Engineer: The target is the YchJ-like middle NTF2-like domain-containing protein from Arcobacter.

Target sequence: MAYNEHAACPCGSKKSYKNCCKIFHEGKYPQTAVELMKSRFSAFVVGNIDYIISTTHEDNIEYSENKSKWREDLQNVISSNDFYSLEILDFIDGKEESYVTFKVGIKQRGLDVSFTEKSKFLKIDGKWLYRSGEFLDD

Starting binder: QITEKELRRLLRELYREYRRRYEEEKKQGLEDDDFSFLAGMQKAQEELADEILEERERERRRRQ

Predicted complex (target, then binder):
Amino acid sequence: MAYNEHAACPCGSKKSYKNCCKIFHEGKYPQTAVELMKSRFSAFVVGNIDYIISTTHEDNIEYSENKSKWREDLQNVISSNDFYSLEILDFIDGKEESYVTFKVGIKQRGLDVSFTEKSKFLKIDGKWLYRSGEFLDD
Amino acid sequence: QITEKELRRLLRELYREYRRRYEEEKKQGLEDDDFSFLAGMQKAQEELADEILEERERERRRRQ
């Protein structure tokens, strides 16, 4: 069902979803890799699968030419996990290549499977795209 | 009983191992529309979770 747009944005800002990540989900391009990363996390929470797909760089290991299968796989990930928090730990802003280190709080069937990732983002034709991620040790 | 820190460590090792395996198979031309890194990783993670939850249930029963 639709996410309550007046609820707090999943990304952890102090704004509603409507006044925060929904703006990007409705067509505004994120201006920084951090904005992109936060809006992608929110997309996992609200179930905006097309946003996740459209913001994934074509060289990402998760990228699939089979869009219908990719949507199905993402739906399964979203249905199986409770994405409950996001914490930005560090970032390196470059002109066309940026890095964001973040911790995602996730539970699966009551098990806390949270991870810390350093993600690489590339700016292609004026748009930031998620290129790859590396899990960091706790 | 495995701690949450140990679980997350196992998941990181599972991800790295699965990623390596997936990329080797891709080099061999085994990649097709039915193969997906995301689906395979999610399945592997769910299988690990199943094993952990089953072990916790067996331990709970022994204490009854």
């Amino acid at each position: 069902m639709a996410y309550n747009e007046h609820a707090a944005c999943p990304c952890g800002s102090k704004k509603s979803y409507k006044n925060c990540c929904k703006i990007f989900h409705e067509g505004k391009y994120p201006q920084t890799a951090v904005e992109l990363m936060k809006s992608r996390f929110s997309a996992f929470v609200v179930g905006n699968i097309d946003y996740i797909i459209s913001t994934t760089h074509e060289d990402n290991i998760e990228y699939s030419e089979n869009k219908s299968k990719w949507r199905e796989d993402l739906q399964n990930v979203i249905s199986s996990n409770d994405f409950y928090s996001l914490e930005i730990l560090d970032f390196i802003d470059g002109k066309e290549e940026s890095y964001v280190t973040f911790k995602v709080g996730i539970k699966q069937r009551g098990l806390d499977v949270s991870f810390t990732e350093k993600s690489k983002f590339l700016k292609i034709d004026g748009k930031w795209l998620y290129r790859s991620g590396e899990f960091l040790d706790d | 009983q495995i701690t949450e820190k140990e679980l997350r460590r196992l998941l990181r090792e599972l991800y790295r191992e699965y990623r390596r395996r997936y990329e080797e198979e891709k080099k061999q031309g085994l990649e097709d529309d039915d193969f997906s890194f995301l689906a395979g990783m999610q399945k592997a993670q769910e299988e690990l979770a199943d094993e952990i939850l089953e072990e916790r249930e067996r331990e709970r029963r022994r204490r009854q």

Analyst: All structures and binding outcomes here are computed predictions, not laboratory measurements.

Engineer: Does the E46N candidate outperform the starting binder?

Analyst: Yes, it is predicted to, and it becomes the incumbent. In the binder's second helix, E46 only grazes target S80, Q108 and R109. The shorter, neutral asparagine hydrogen-bonds to Q108, while binder Q42 gains a bond to target N81 and binder Q45 to both N81 and Q108. This network of amides plausibly explains the gain.

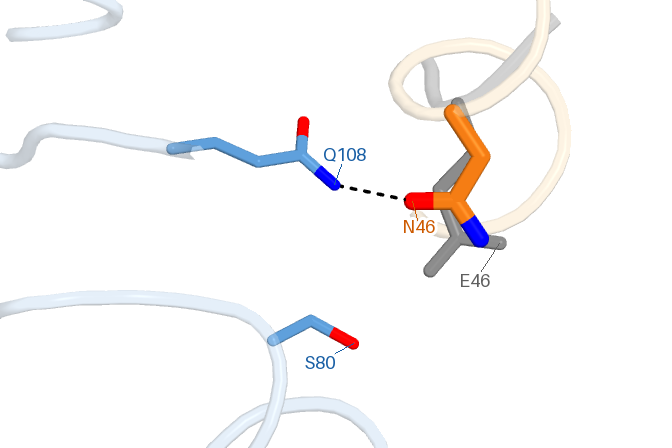
E46N beside target S80 and Q108, with the old side chain gray, the new one orange and target residues blue. Dashes in these pictures mark polar contacts in a single prediction; the text goes by what most predictions agree on, which may be fewer bonds.

Engineer: Does E4L bring about stronger binding than the incumbent's?

Analyst: No, predicted binding weakens sharply. In the first helix, leucine still rests against target D112 but cannot make glutamate's hydrogen bond to its backbone. Binder L7 and R8 also lose contact with target L111 and V113, respectively. The position may prefer a polar side chain, though these contacts hardly explain so large a drop.

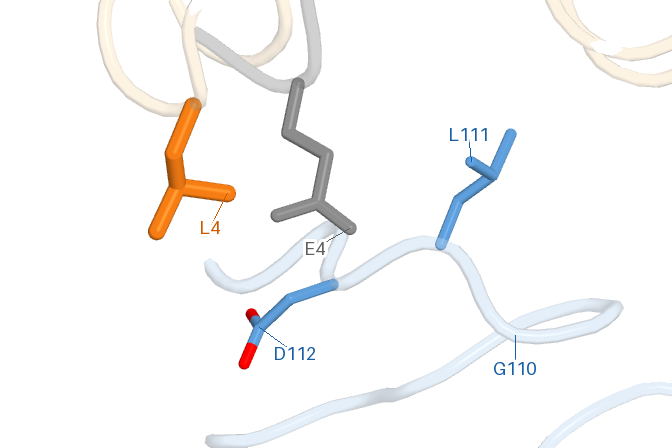
E4L with target G110, L111 and D112.

Engineer: Can L7E be regarded as beneficial for engaging the target?

Analyst: No, it is predicted to be very detrimental. Binder L7 lies against target L111 and V113, whereas glutamate scarcely reaches L111, and binder R8 loses its salt bridge to target D112. A charge is probably a poor match for this hydrophobic patch.

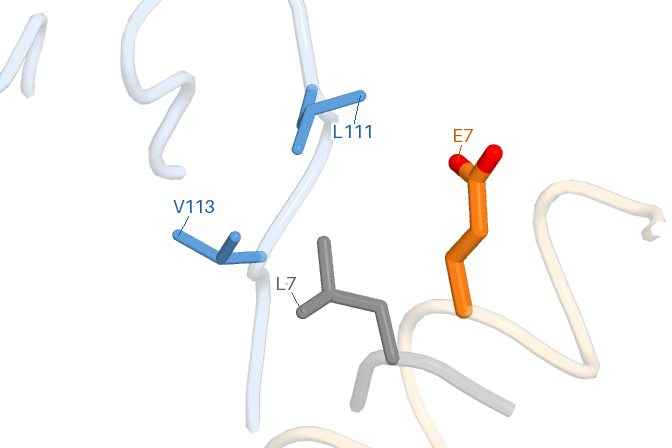
L7E beside target L111 and V113.

Engineer: Can I order Y15R, F37Y and A49V together without worrying about losing binding?

Analyst: Yes, binding is expected to improve, and all three carry forward. Binder R15 keeps tyrosine's contact with target F135, adds F115, and exchanges a hydrogen bond to the G133 backbone for bonds to the V113 and S114 backbone. Arginine's long stem and polar tip suit such a mixed surface. In the second helix, Y37 touches target E62 as well as I61, and V49 meets target Q108 and L111, which alanine only skims. No single substitution can take the credit.

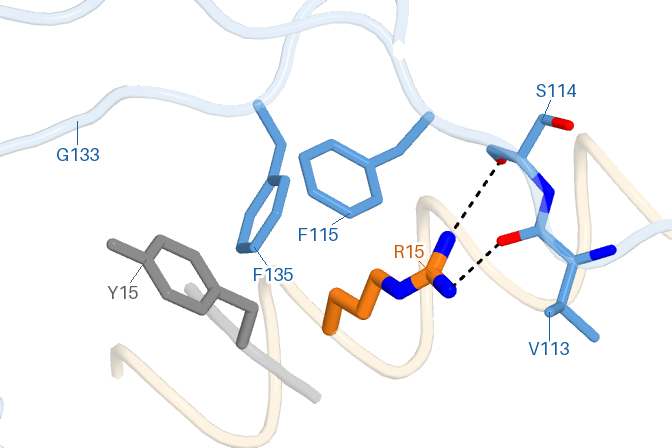
Y15R among target V113, S114, F115, G133 and F135.

Engineer: If R8F, Y37W and Q42R were made, would binding suffer?

Analyst: Yes, severely, according to the prediction. F8 touches target L111 but gives up the salt bridge to D112, and W37 leaves target I61 and E62. R42 pairs with target D73 at the expense of S80 and N81. The new contacts apparently cannot offset the combined losses.

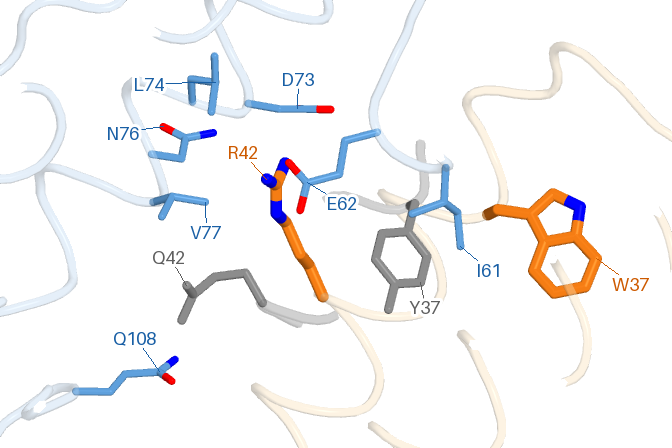
Q42R and Y37W with target residues including I61, E62, D73 and V77.

Engineer: Does R16K outperform the incumbent?

Analyst: No, they are predicted to perform alike, so R16 stays. Lysine preserves the contact with target F135 and the salt bridge to D137. It lacks arginine's hydrogen bond to the F135 backbone, which therefore seems dispensable.

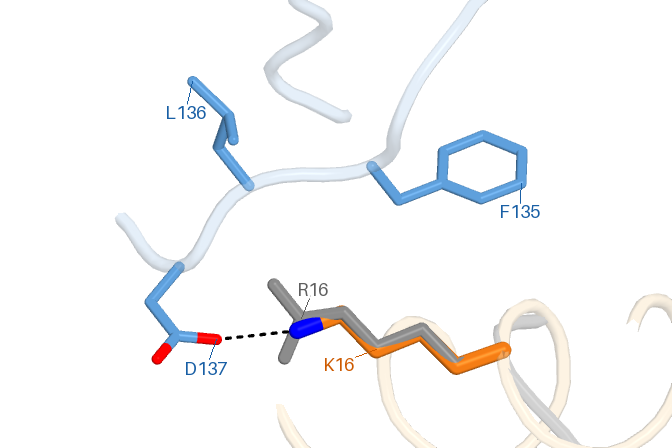
R16K beside target F135, L136 and D137.

Engineer: Do L7F, R12L and S36T bring about stronger binding?

Analyst: Yes, stronger binding is predicted, making this the incumbent. The larger F7 spans target L111 and V113. L12 trades salt bridges with target D137 and D138 for nonpolar contact with F135, while still touching D137. T36, in the binder's loop, retains the hydrogen bond to target D73. Binder R16 loses its salt bridge, but binder R19 now pairs with target E117 and lies across G133 and F135. Better hydrophobic coverage may help, though the substitutions' effects cannot be separated.

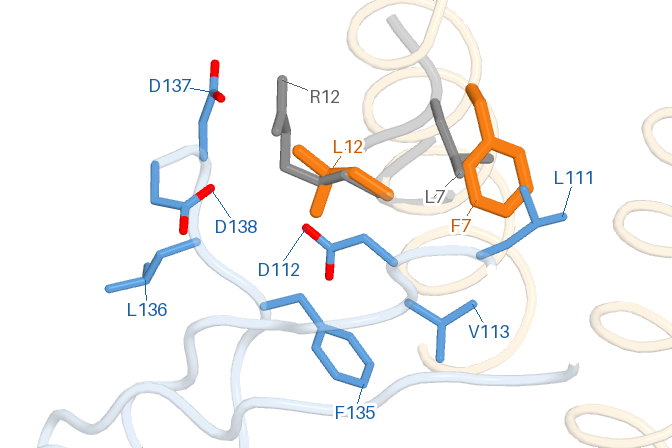
R12L and L7F with target residues including L111, V113, F135 and D137.

Engineer: Can F7Y, L11F and E23N be considered beneficial?

Analyst: No, the modelled effect is detrimental. With its added hydroxyl, Y7 leaves target V113 and hardly meets L111. F11 simply keeps leucine's contact with target V113, and the shorter N23 nearly loses target I61. Binder R19 also parts from target E117, so the damage may be spread along the first helix.

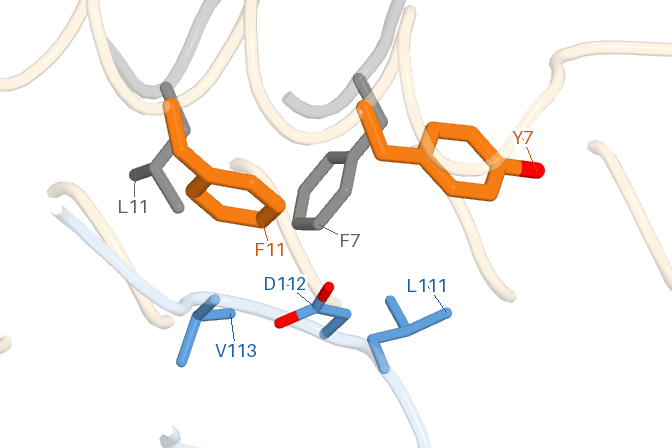
F7Y and L11F beside target L111, D112 and V113.

Engineer: Can I order F7W, R8E and Q42V without risking binding?

Analyst: No, predicted binding drops steeply. No reliable placement emerges for this candidate, so its contacts are unknown. One suspect is E8, which puts a negative charge where arginine pairs with target D112 and D138. Valine also cannot make glutamine's hydrogen bond to target N81, and tryptophan may be too bulky.

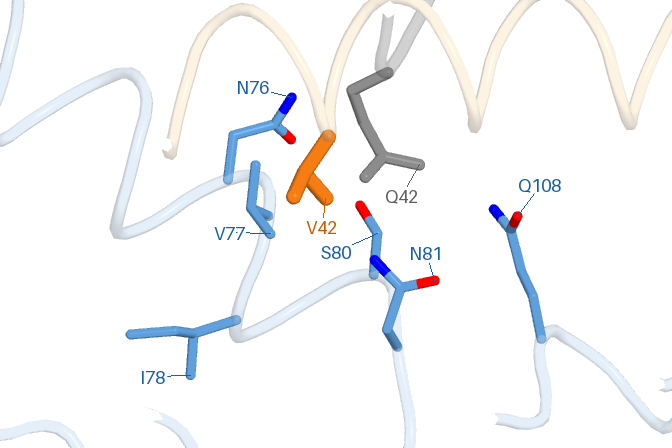
Q42V laid onto the incumbent's pose, near target V77, S80, N81 and Q108.

Engineer: Would binding suffer with R8V, L12F and K26I?

Analyst: Yes, it is expected to. V8 forfeits the salt bridges to target D112 and D138, and I26 loses lysine's contact with the target loop at D59, N60 and I61. F12 adds target L136 to its contacts, but that seems too little to compensate.

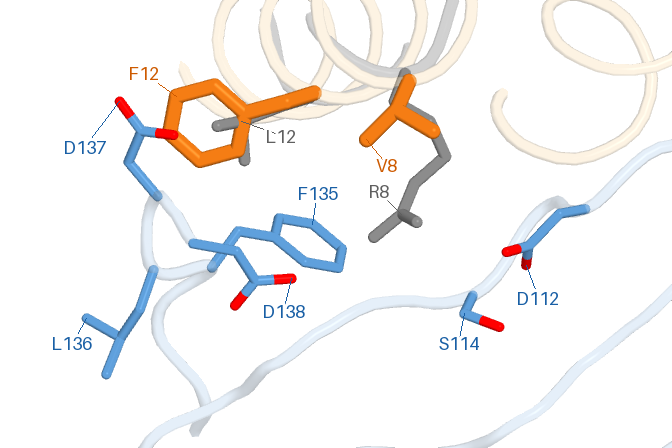
L12F and R8V with target residues including D112, F135, L136 and D138.

Engineer: Does the candidate with F7L, Q42H and R56Q outperform the incumbent?

Analyst: No, it underperforms in the prediction. Restored to leucine, binder position 7 only brushes target L111 and D112. H42 sits against target N76 and V77 without the bond to N81. Binder position 56 is marginal to the interface either way, so the other substitutions are likelier causes.

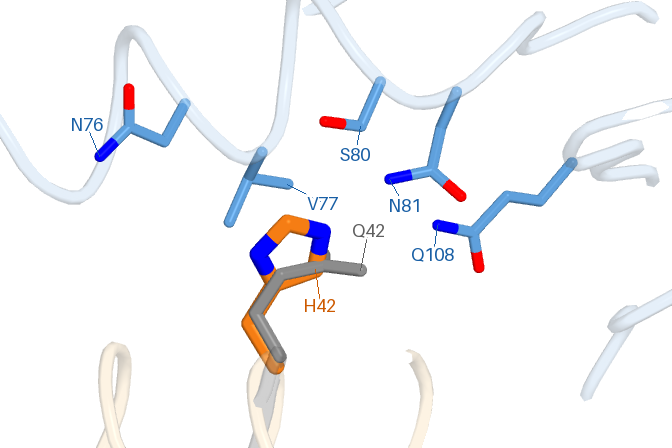
Q42H among target N76, V77, S80, N81 and Q108.

Engineer: Do Y37D, A39I and Q42R produce stronger binding?

Analyst: No, modelled binding is far weaker, and the binder shifts on the target. D37 loses the ring's contacts with target I61 and E62, perhaps partly through charge repulsion. R42 pairs with target E62 instead of bonding to N81, and I39 makes little contact. Binder L12 also comes away from target F135 and D137.

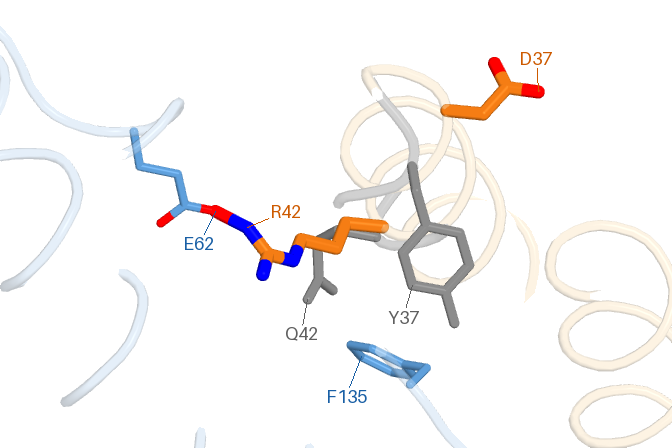
Q42R and Y37D near target E62 and F135, with the old binder laid onto the new pose.

Engineer: Can R16K be regarded as beneficial in the present incumbent?

Analyst: No, it is predicted to be inconsequential and is not kept. Lysine exchanges the hydrogen bond to the target F135 backbone for a salt bridge to D137, while binder L12 slips off F135. Either long, positive side chain appears to serve.

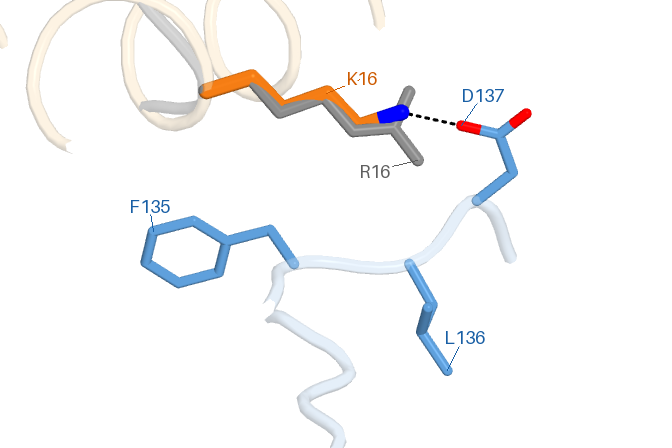
R16K with target F135, L136 and D137.

Engineer: Can I order E4D without worrying about binding?

Analyst: Yes, predicted binding holds steady, though the incumbent keeps E4. That glutamate now merely sits near the like-charged target D112, and aspartate makes no lasting contact. Set beside the leucine result, this suggests that polarity or charge matters more here than a particular contact.

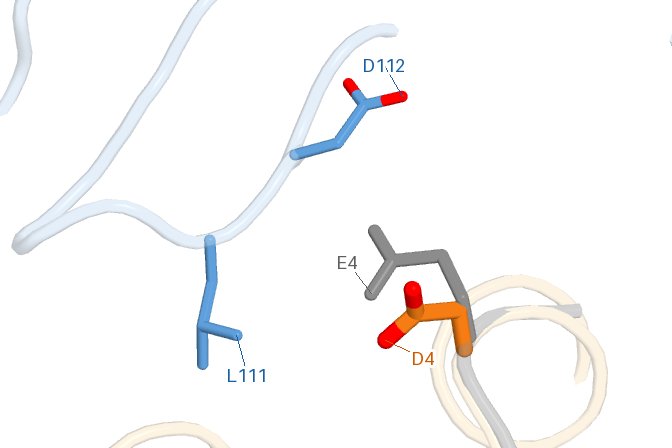
E4D near target L111 and D112.

Engineer: If F7K, R19L and T36I were made, would binding suffer?

Analyst: Yes, computed binding declines. K7 bonds to the target D112 backbone but abandons V113. L19 touches target I61 and F135 yet cannot pair with E117 or bond to G133. I36 meets target K69 and loses the hydrogen bond to D73. With binder R8's salt bridges also gone, lost polar pairings are a plausible cause.

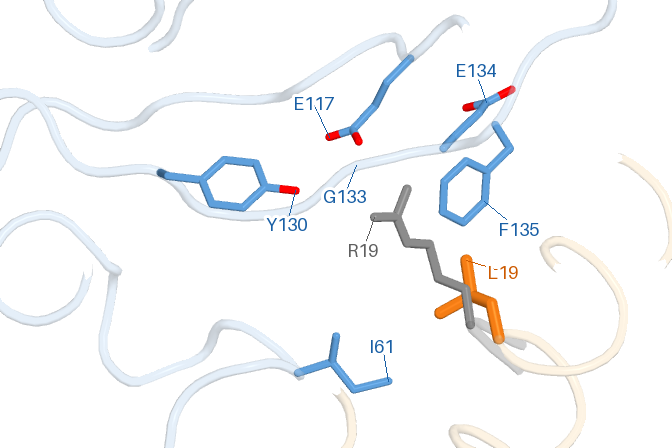
R19L among target residues including I61, E117, G133 and F135.

Engineer: Does combining E4R, R19D and Y37F outperform the incumbent?

Analyst: No, it is predicted to underperform. R4 gains a salt bridge to target D112, and F37 retains target I61 and E62. However, the short, negative D19 loses target E117 and F135, and binder K26 leaves the loop around target N60. D19 is a reasonable suspect, though it is not tested alone.

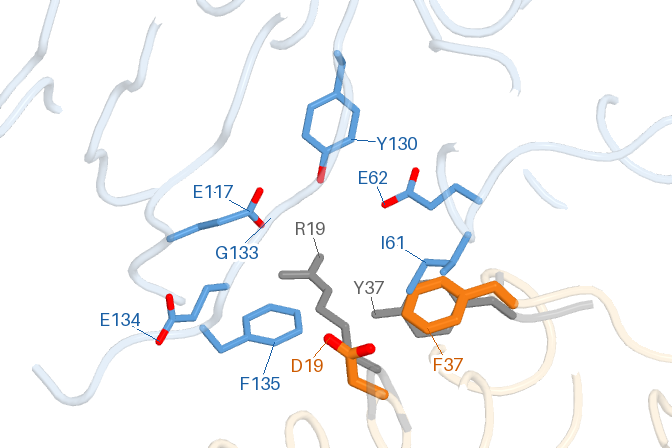
R19D and Y37F with target residues including I61, E62, E117 and F135.

Engineer: Do E23M, Q42M and Q45H bring about stronger binding?

Analyst: No, predicted binding weakens. M23 keeps contact with target I61, but M42 loses the hydrogen bond to target N81, and H45 loses those to target N81 and Q108. Breaking the amide network probably contributes, as may binder R19's separation from target E117.

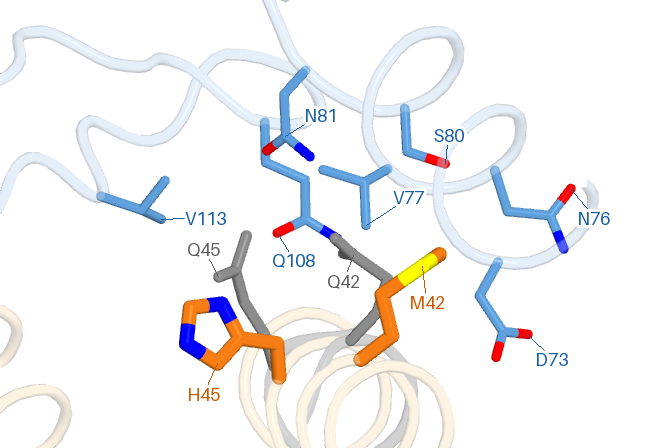
Q42M and Q45H among target residues including N76, V77, N81 and Q108.

Engineer: Which design is best overall?

Analyst: The one carrying L7F, R12L, Y15R, S36T, F37Y, E46N and A49V. It is predicted to bind far better than the start, with a confidently modelled interface.

Its sequence: QITEKEFRRLLLELRREYRRRYEEEKKQGLEDDDFTYLAGMQKAQNELVDEILEERERERRRRQ

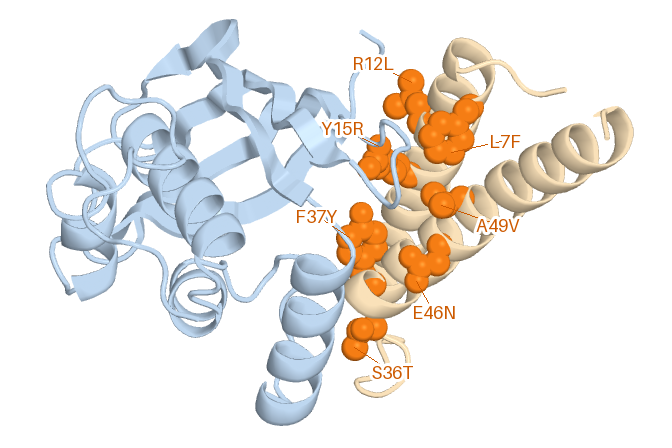
The final complex, with the target pale blue, the binder pale orange and side chains that differ from the start as orange spheres.

Engineer: What does this target want from a binder?

Analyst: The predictions favor hydrophobic cover for target L111 and V113, supplied by binder F7, L11, V49, I52 and L53, with binder L12 against target F135. They favor positive side chains along the first helix: R8 for target D112 and D138, R15 for the target backbone, R19 for target E117, and arginine or lysine at 16. Elsewhere on the binder, they favor a small hydroxyl side chain at 36, tyrosine or phenylalanine at 37, and neutral amides at 42, 45 and 46 facing target N81 and Q108.

The clearest things to avoid are glutamate at binder position 7 and leucine at 4. Removing R8 or R19, replacing Q42 or Q45, and putting tryptophan or aspartate at 37 also look unfavorable, though that evidence comes only from combined substitutions.